# Side-chain swaps in a minibinder against RelE

The starting design was a helical minibinder of 82 residues, set against strands and loops of the addiction module toxin RelE. All structures and binding changes described here were computed, and none was confirmed by measurement.

Target sequence: MRVISKATLVEFWLRHPASRQALQTWFEDAHHAQWKTPQDIKLRYASASFVAANRVVFNIKGNEFRLVVAVAYRFEALYIKFVGTHAQYDAIDAATVENQP

Starting binder: DLLMKKMLDFVARALSGDQHLLAQFFEVLNIIDQIKKHPSKSSRRRLRRATRRAARIVRRMKRKNRLAGRVAEMVVNMVLND

Here is the predicted structure of the unmutated complex.
Amino acid sequence: MRVISKATLVEFWLRHPASRQALQTWFEDAHHAQWKTPQDIKLRYASASFVAANRVVFNIKGNEFRLVVAVAYRFEALYIKFVGTHAQYDAIDAATVENQP
Amino acid sequence: DLLMKKMLDFVARALSGDQHLLAQFFEVLNIIDQIKKHPSKSSRRRLRRATRRAARIVRRMKRKNRLAGRVAEMVVNMVLND
Repeated sequence: MRVISKATLVEFWLRHPASRQALQTWFEDAHHAQWKTPQDIKLRYASASFVAANRVVFNIKGNEFRLVVAVAYRFEALYIKFVGTHAQYDAIDAATVENQP
Repeated sequence: DLLMKKMLDFVARALSGDQHLLAQFFEVLNIIDQIKKHPSKSSRRRLRRATRRAARIVRRMKRKNRLAGRVAEMVVNMVLND
């Protein structure tokens, strides 16, 4: 699927090197995936949480990092809405957070 | 379906320099699609709002790349008429 954008992940793992390998793996999985339903994601990522109609919260490197993604299944697109530490995630609302410039 | 996929791939390549604008475009397409697939009492109002948002996004896309913006507009119309 099209990931919008890898640059958001790169900028984060430059600040948080411990997240790099796990985020690179997630990116490659997502980029090559054809997730058509929430169930397709859940089969691949059993710990994923679904919030709002089209948002998914991924656990990255166990519980250390959170990734919030909006999914347009019909249009094969994924939007990075948030990436951060567990503490940063506790301060946001996954259902409404927007990716900051 | 295959035609729309090729059109979306073209738009995404042509505007790859503005990932924020592409995100807004794909998001508004998904909003329109969801309103049409899940009708409610407020669907007419929600669809008008989403269509105006799509028109603003398409206008910005046309300013960056006229052909890509025209193709994006065609995709919006395809989703609206689906």

The binder's first two helices made most of the interface. Its Met4, Leu8, Phe26, Leu29 and Asp33 gathered around target Phe75, joined by Val79 from helix 4. Binder Phe26 also reached target Arg2, Ile4, Ala77 and Tyr79. Salt bridges linked binder Lys5 to target Glu76, binder Asp9 to target Arg2, binder Glu27 to target Lys81, and binder Asp33 and Asp82 to target Arg74.

Each candidate was made by swapping binder residues in the best design so far, called the baseline, and was then compared with it.

## 1. Phenylalanine in place of Leu8

This swap probably left the binder holding the target far less tightly, according to the prediction. Leu8, in helix 1, had rested against target Phe75, but with phenylalanine the binder could not be placed reliably. A rigid ring may have been too bulky for the space that leucine filled. The starting design remained the baseline.

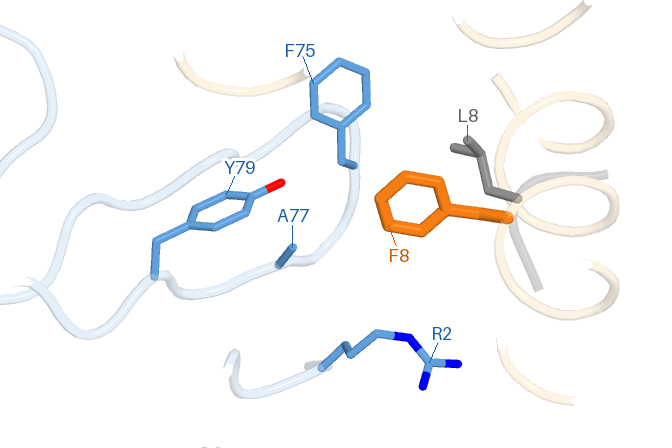
Phenylalanine (orange) in place of binder Leu8 (gray), with target Arg2, Phe75, Ala77 and Tyr79 in blue. Each close-up shows one of several predicted models, with close polar atoms joined by dashes; only those that persist from model to model count as bonds in the text.

## 2. Phenylalanine in place of Ala12

The predicted outcome was a gain of affinity. Ala12, in helix 1, had touched only target Arg2. Phenylalanine kept that contact and extended to target Ile4, while binder Lys5 gained a backbone hydrogen bond with target Arg2. The ring likely covered nonpolar strand surface that a methyl group could not reach. This candidate became the baseline.

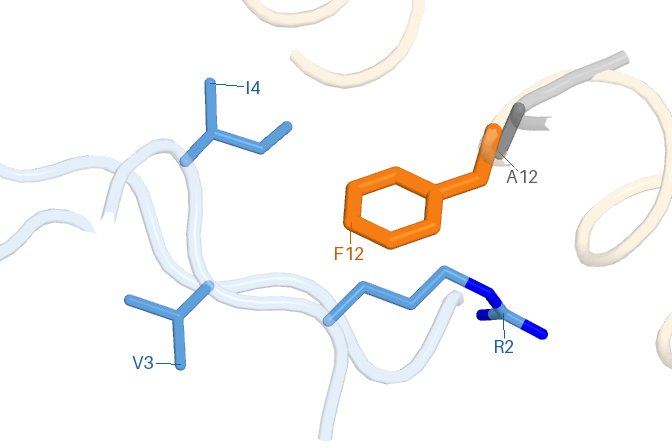
Phenylalanine in place of binder Ala12, with target Arg2, Val3 and Ile4.

## 3. Tyrosine in place of Arg13

Relative to the baseline, this swap raised the computed affinity. Neither side chain at this helix 1 position made lasting contact with the target, so direct contacts did not explain the gain. Elsewhere, binder Gln19 formed hydrogen bonds to target Ser5 and Thr8. Binder Phe26 lost its backbone hydrogen bond with target Tyr79, and binder Asn30 lost contact with target Phe75. The binder may have settled a little differently. Tyr13 was carried forward.

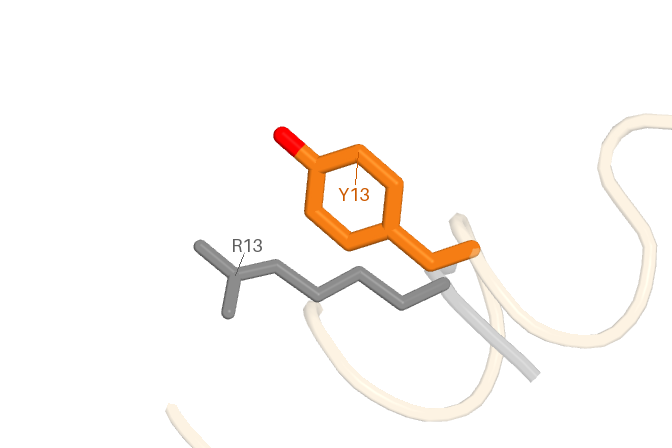
Tyrosine in place of binder Arg13, with no target residue near enough to be drawn.

## 4. Tyrosine in place of Phe25 and glutamine in place of Asp82

With these swaps, the modelled association was about on par with the baseline. Position 25, in helix 2, had no persistent target contact before or after. At the binder's tail, the salt bridge to target Arg74 became a hydrogen bond, and binder Phe26 regained its backbone bond with target Tyr79. A neutral polar partner may have sufficed at the tail, although the swaps could have offset each other. Neither was kept.

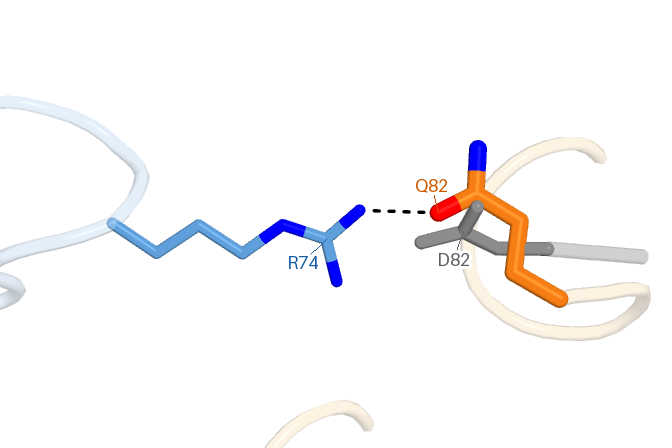
Glutamine in place of binder Asp82, with target Arg74.

## 5. Asparagine in place of Glu27

This swap left the design a much weaker predicted binder. Glu27, in helix 2, had lain against target Tyr79 and paired with target Lys81, despite the nearby negative charge of target Glu98. The shorter, neutral asparagine kept the tyrosine contact but lost the salt bridge, which suggested that the attraction had outweighed the repulsion. Binder Phe12 also left target Ile4, and binder Gln19 lost its hydrogen bonds. Contacts gained elsewhere did not compensate, and Glu27 stayed.

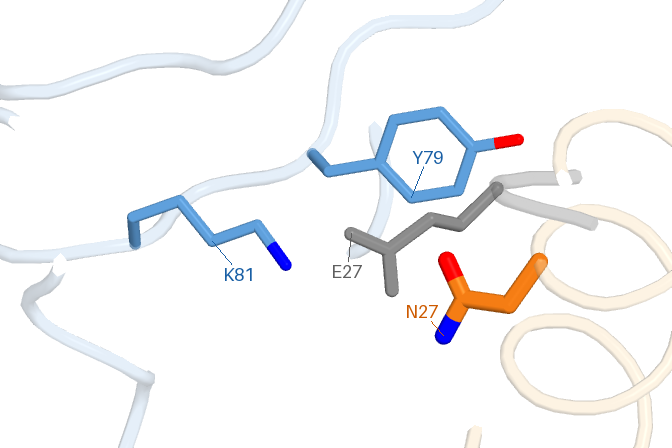
Asparagine in place of binder Glu27, with target Tyr79 and Lys81.

## 6. Lysine in place of Glu27

With this swap, the binder was expected to hold the target far less tightly. Lysine only grazed target Tyr79 and could not form a salt bridge with target Lys81. Binder Gln19 again lost its hydrogen bonds, and binder His20 came away from target Asn99. Both replacements of Glu27 had removed the repulsion with target Glu98 and still fared badly, pointing to the salt bridge as the more valuable feature. The baseline was unchanged.

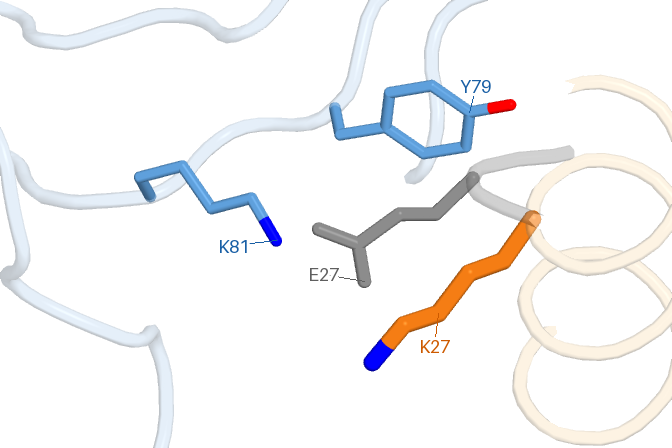
Lysine in place of binder Glu27, with target Tyr79 and Lys81.

## 7. Isoleucine in place of Leu22

Here the prediction was a large loss of affinity. Both side chains reached target Ile4 from helix 2, but binder Gln19 lost its bonds to target Ser5 and Thr8, and binder His20 lost target Asn99. Isoleucine branches closer to the backbone than leucine and suits a helix less well, so it may have disturbed how this stretch sat. Leu22 was retained.

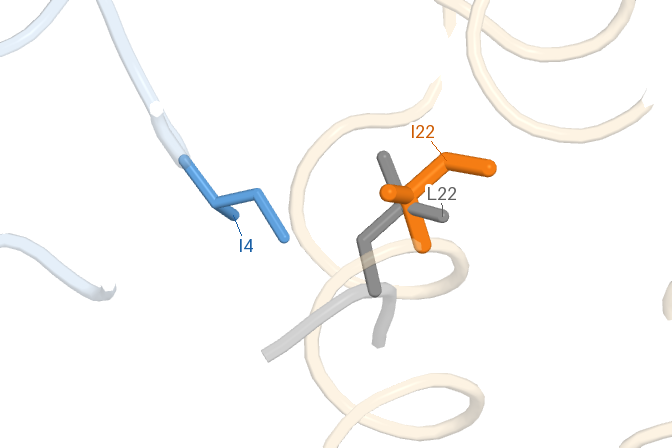
Isoleucine in place of binder Leu22, with target Ile4.

## 8. Glycine in place of His20

Against the baseline, this swap lowered the predicted affinity. His20, in helix 2, had leaned on target Asn99 and Pro101, whereas glycine made no lasting contact. Binder Gln19 lost its hydrogen bonds, and binder Leu22 left target Ile4. The missing side chain may have mattered, as may glycine's tendency to loosen a helix. The swap was dropped.

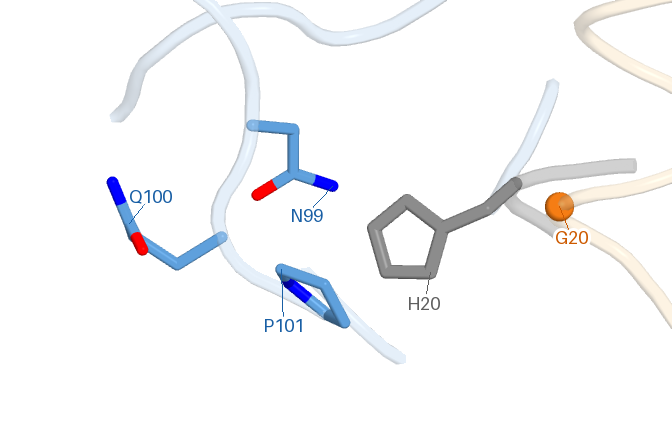
Glycine in place of binder His20, with target Asn99, Gln100 and Pro101.

## 9. Aspartate in place of Lys5 and threonine in place of Ala23

For this candidate, the computed association was favored over the baseline. In helix 1, Lys5 had formed a salt bridge with target Glu76. Aspartate paired with target Arg2 instead and kept the backbone hydrogen bond to it, although its charge now sat near that of Glu76. In helix 2, threonine touched target Tyr79 as alanine had, while binder His20 drew back from target Asn99. The new charge pairing or the fuller side chain at position 23 could have helped, but neither was tested alone. Both entered the baseline.

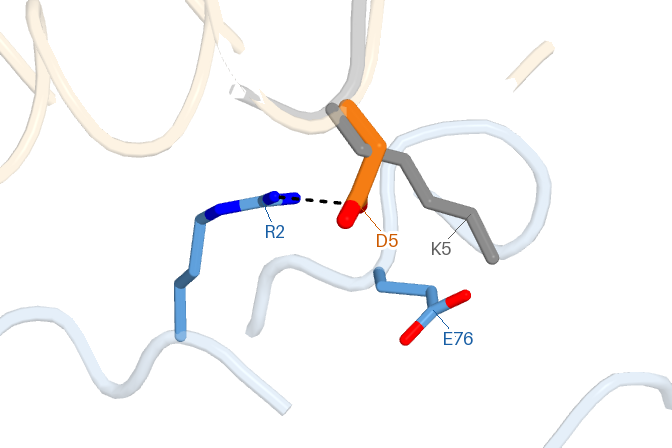
Aspartate in place of binder Lys5, with target Arg2 and Glu76.

## 10. Histidine in place of Leu29

The swap made the design a far weaker binder in the prediction. Leu29, in helix 2, had been part of the nonpolar lining around target Phe75. With histidine, no dependable bound arrangement emerged. Its polar ring was probably a poor match for a site offering few hydrogen-bond partners. The baseline stood.

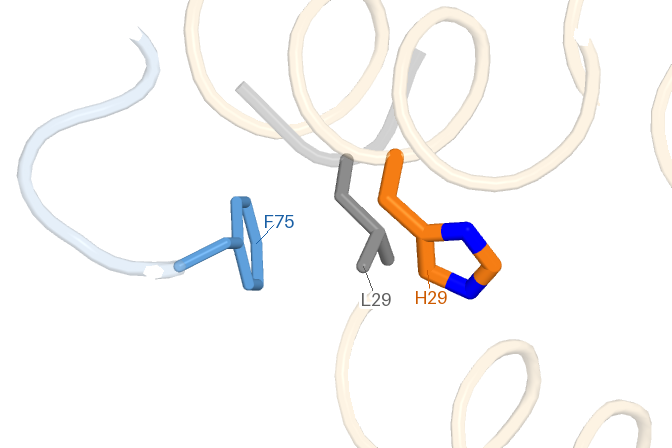
Histidine in place of binder Leu29, with target Phe75.

## 11. Arginine in place of His20

This candidate was predicted to bind about as tightly as the baseline. By now His20 only brushed target Asn99, and arginine found no steady partner. There was little contact left to lose, and arginine, unlike glycine, favors a helix. Either point could explain the contrast with candidate 8. His20 stayed.

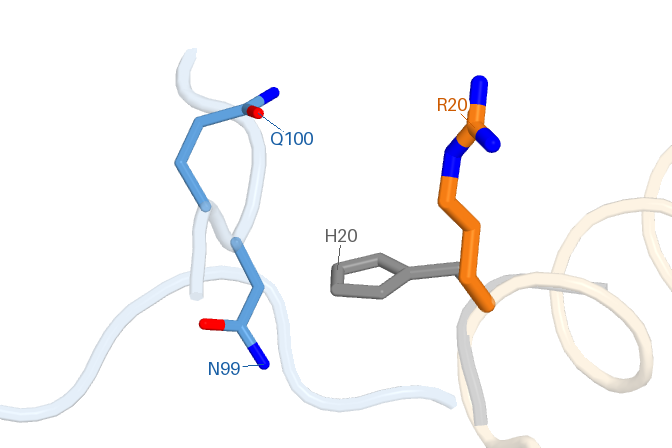
Arginine in place of binder His20, with target Asn99 and Gln100.

## 12. Tyrosine in place of Phe12

The computed outcome was essentially no change in affinity. Both rings lay across target Arg2, Val3 and Ile4, and tyrosine added a hydrogen bond to the backbone of that valine. A hydroxyl must give up water to make such a bond, which may have cancelled the benefit. The baseline kept Phe12.

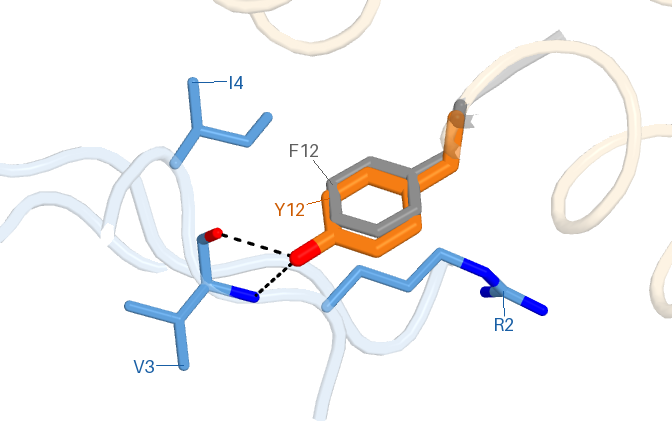
Tyrosine in place of binder Phe12, with target Arg2, Val3 and Ile4.

## 13. Tryptophan in place of Phe26

Compared with the baseline, this swap sharply lowered the modelled affinity. From the middle of helix 2, tryptophan still reached target Arg2, Ile4, Ala77 and Tyr79. However, it traded packing against target Phe75 for a hydrogen bond to that residue's backbone. The larger ring probably fitted this central site less well, at a cost the new bond could not repay. Phe26 was retained.

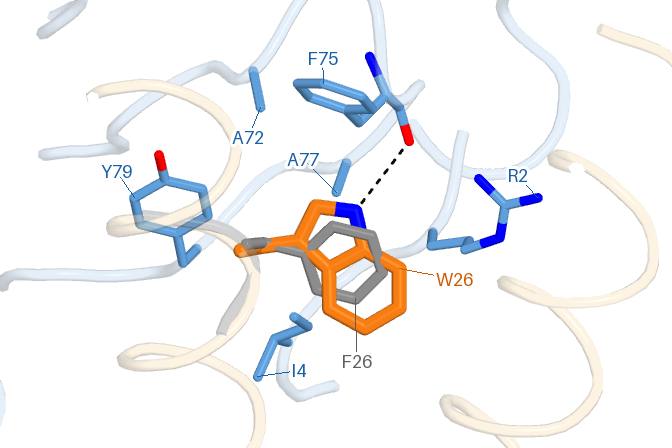
Tryptophan in place of binder Phe26, with target Arg2, Ile4, Ala72, Phe75, Ala77 and Tyr79.

## 14. Tryptophan in place of Thr23 and glutamate in place of Lys37

With these helix 2 swaps, the predicted association was strongly disfavored relative to the baseline. Thr23 had touched only target Tyr79, whereas tryptophan also spread over target Ile4, Ala70, Val71, Ala72 and Ala77. Meanwhile, binder Phe26 and Glu27 lost their packing against target Tyr79, and binder Gln19 lost its bond to target Thr8 while gaining contact with target Ile4.

Glutamate removed the positive charge that Lys37 had held near target Arg74, but formed no steady contact. The tryptophan may have crowded out its neighbors, though the two swaps' effects could not be separated. Both were discarded.

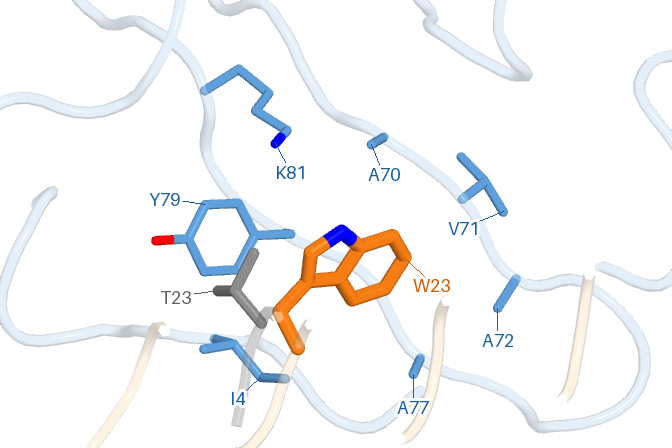
Tryptophan in place of binder Thr23, with target Ile4, Ala70, Val71, Ala72, Ala77, Tyr79 and Lys81.

## 15. Valine in place of Leu29

This swap left a much weaker predicted binder. Valine still touched target Phe75, but other contacts shifted. Binder Thr23 gained target Ile4, and binder Phe26 and Asn30 made new contacts with target Tyr79. Binder Phe12 lost target Val3, and binder Gln19 lost its hydrogen bonds. The shorter side chain may have made the helix sit differently. Together with the histidine result, this suggested a need for both leucine's shape and its nonpolar character. Leu29 stayed.

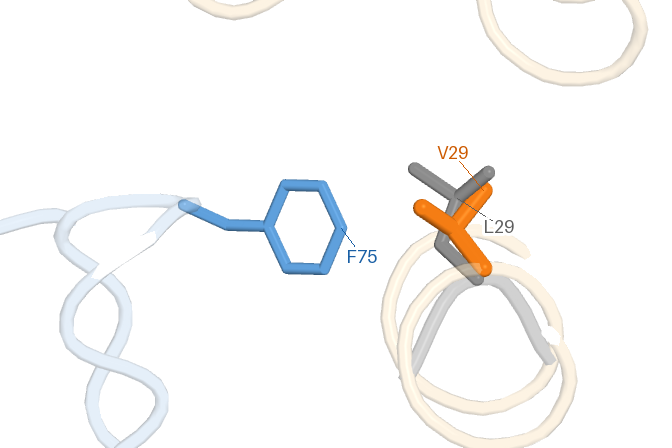
Valine in place of binder Leu29, with target Phe75 and the old binder laid onto the new pose.

## 16. Glutamate in place of Met4 and lysine in place of Leu8

These swaps were expected to leave the binder holding the target far less tightly. Both original helix 1 residues had rested against target Phe75, and the altered binder had no reliable placement. Burying charges in that nonpolar cluster was probably costly, although neither swap could be blamed alone. Neither was kept.

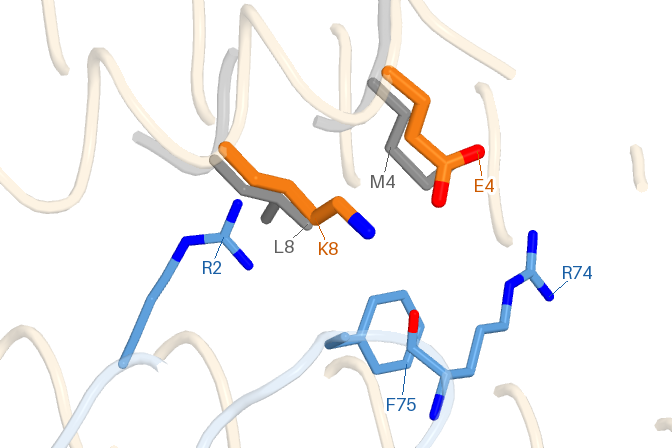
Glutamate in place of binder Met4 and lysine in place of binder Leu8, with target Arg2, Arg74 and Phe75.

## The final design

The best design was candidate 9, which was predicted to bind far better than the start and had a confidently modelled interface. It carried aspartate in place of Lys5, phenylalanine in place of Ala12, tyrosine in place of Arg13 and threonine in place of Ala23.

Final binder: DLLMDKMLDFVFYALSGDQHLLTQFFEVLNIIDQIKKHPSKSSRRRLRRATRRAARIVRRMKRKNRLAGRVAEMVVNMVLND

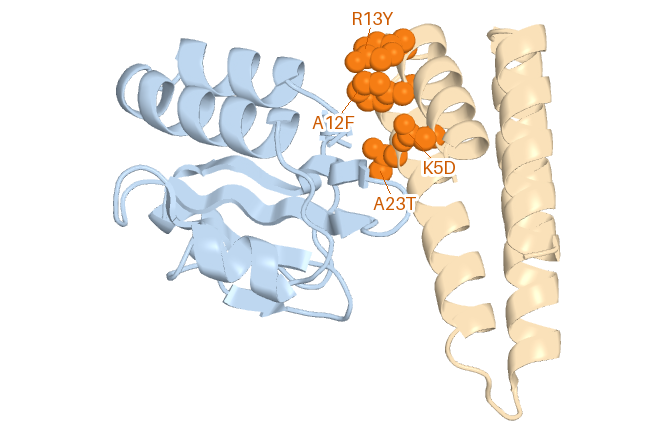
The final complex, with the target in pale blue, the binder in pale orange and the side chains that differ from the start as orange spheres.

## What this target wants from a binder

The predictions favored a closely fitted nonpolar cradle for target Phe75, built from binder Met4, Leu8, Phe26, Leu29 and Val79. Of the residues tried, leucine suited positions 8 and 29 best, and phenylalanine suited position 26. Along target Arg2 to Ile4, the predictions favored phenylalanine or tyrosine at binder position 12, with leucine at 22.

Around this core, they favored acidic side chains facing the target's positive charges, most clearly binder Glu27 opposite target Lys81. Binder Asp5 and Asp9 met target Arg2, though Asp5 was only tested together with Thr23. Binder Asp33 and Asp82 met target Arg74, with glutamine apparently tolerated at 82. The hydrogen bonds from binder Gln19 to target Ser5 and Thr8 arrived with binder Tyr13 and vanished in several poorer candidates, so they may have marked a well-seated helix.

The predictions disfavored extra bulk, polar side chains or charge in the cradle, branching near the backbone at binder positions 22 and 29, glycine at 20, and loss of the acid at 27. Added contacts were no guarantee of improvement when they displaced existing packing against target Phe75 or Tyr79.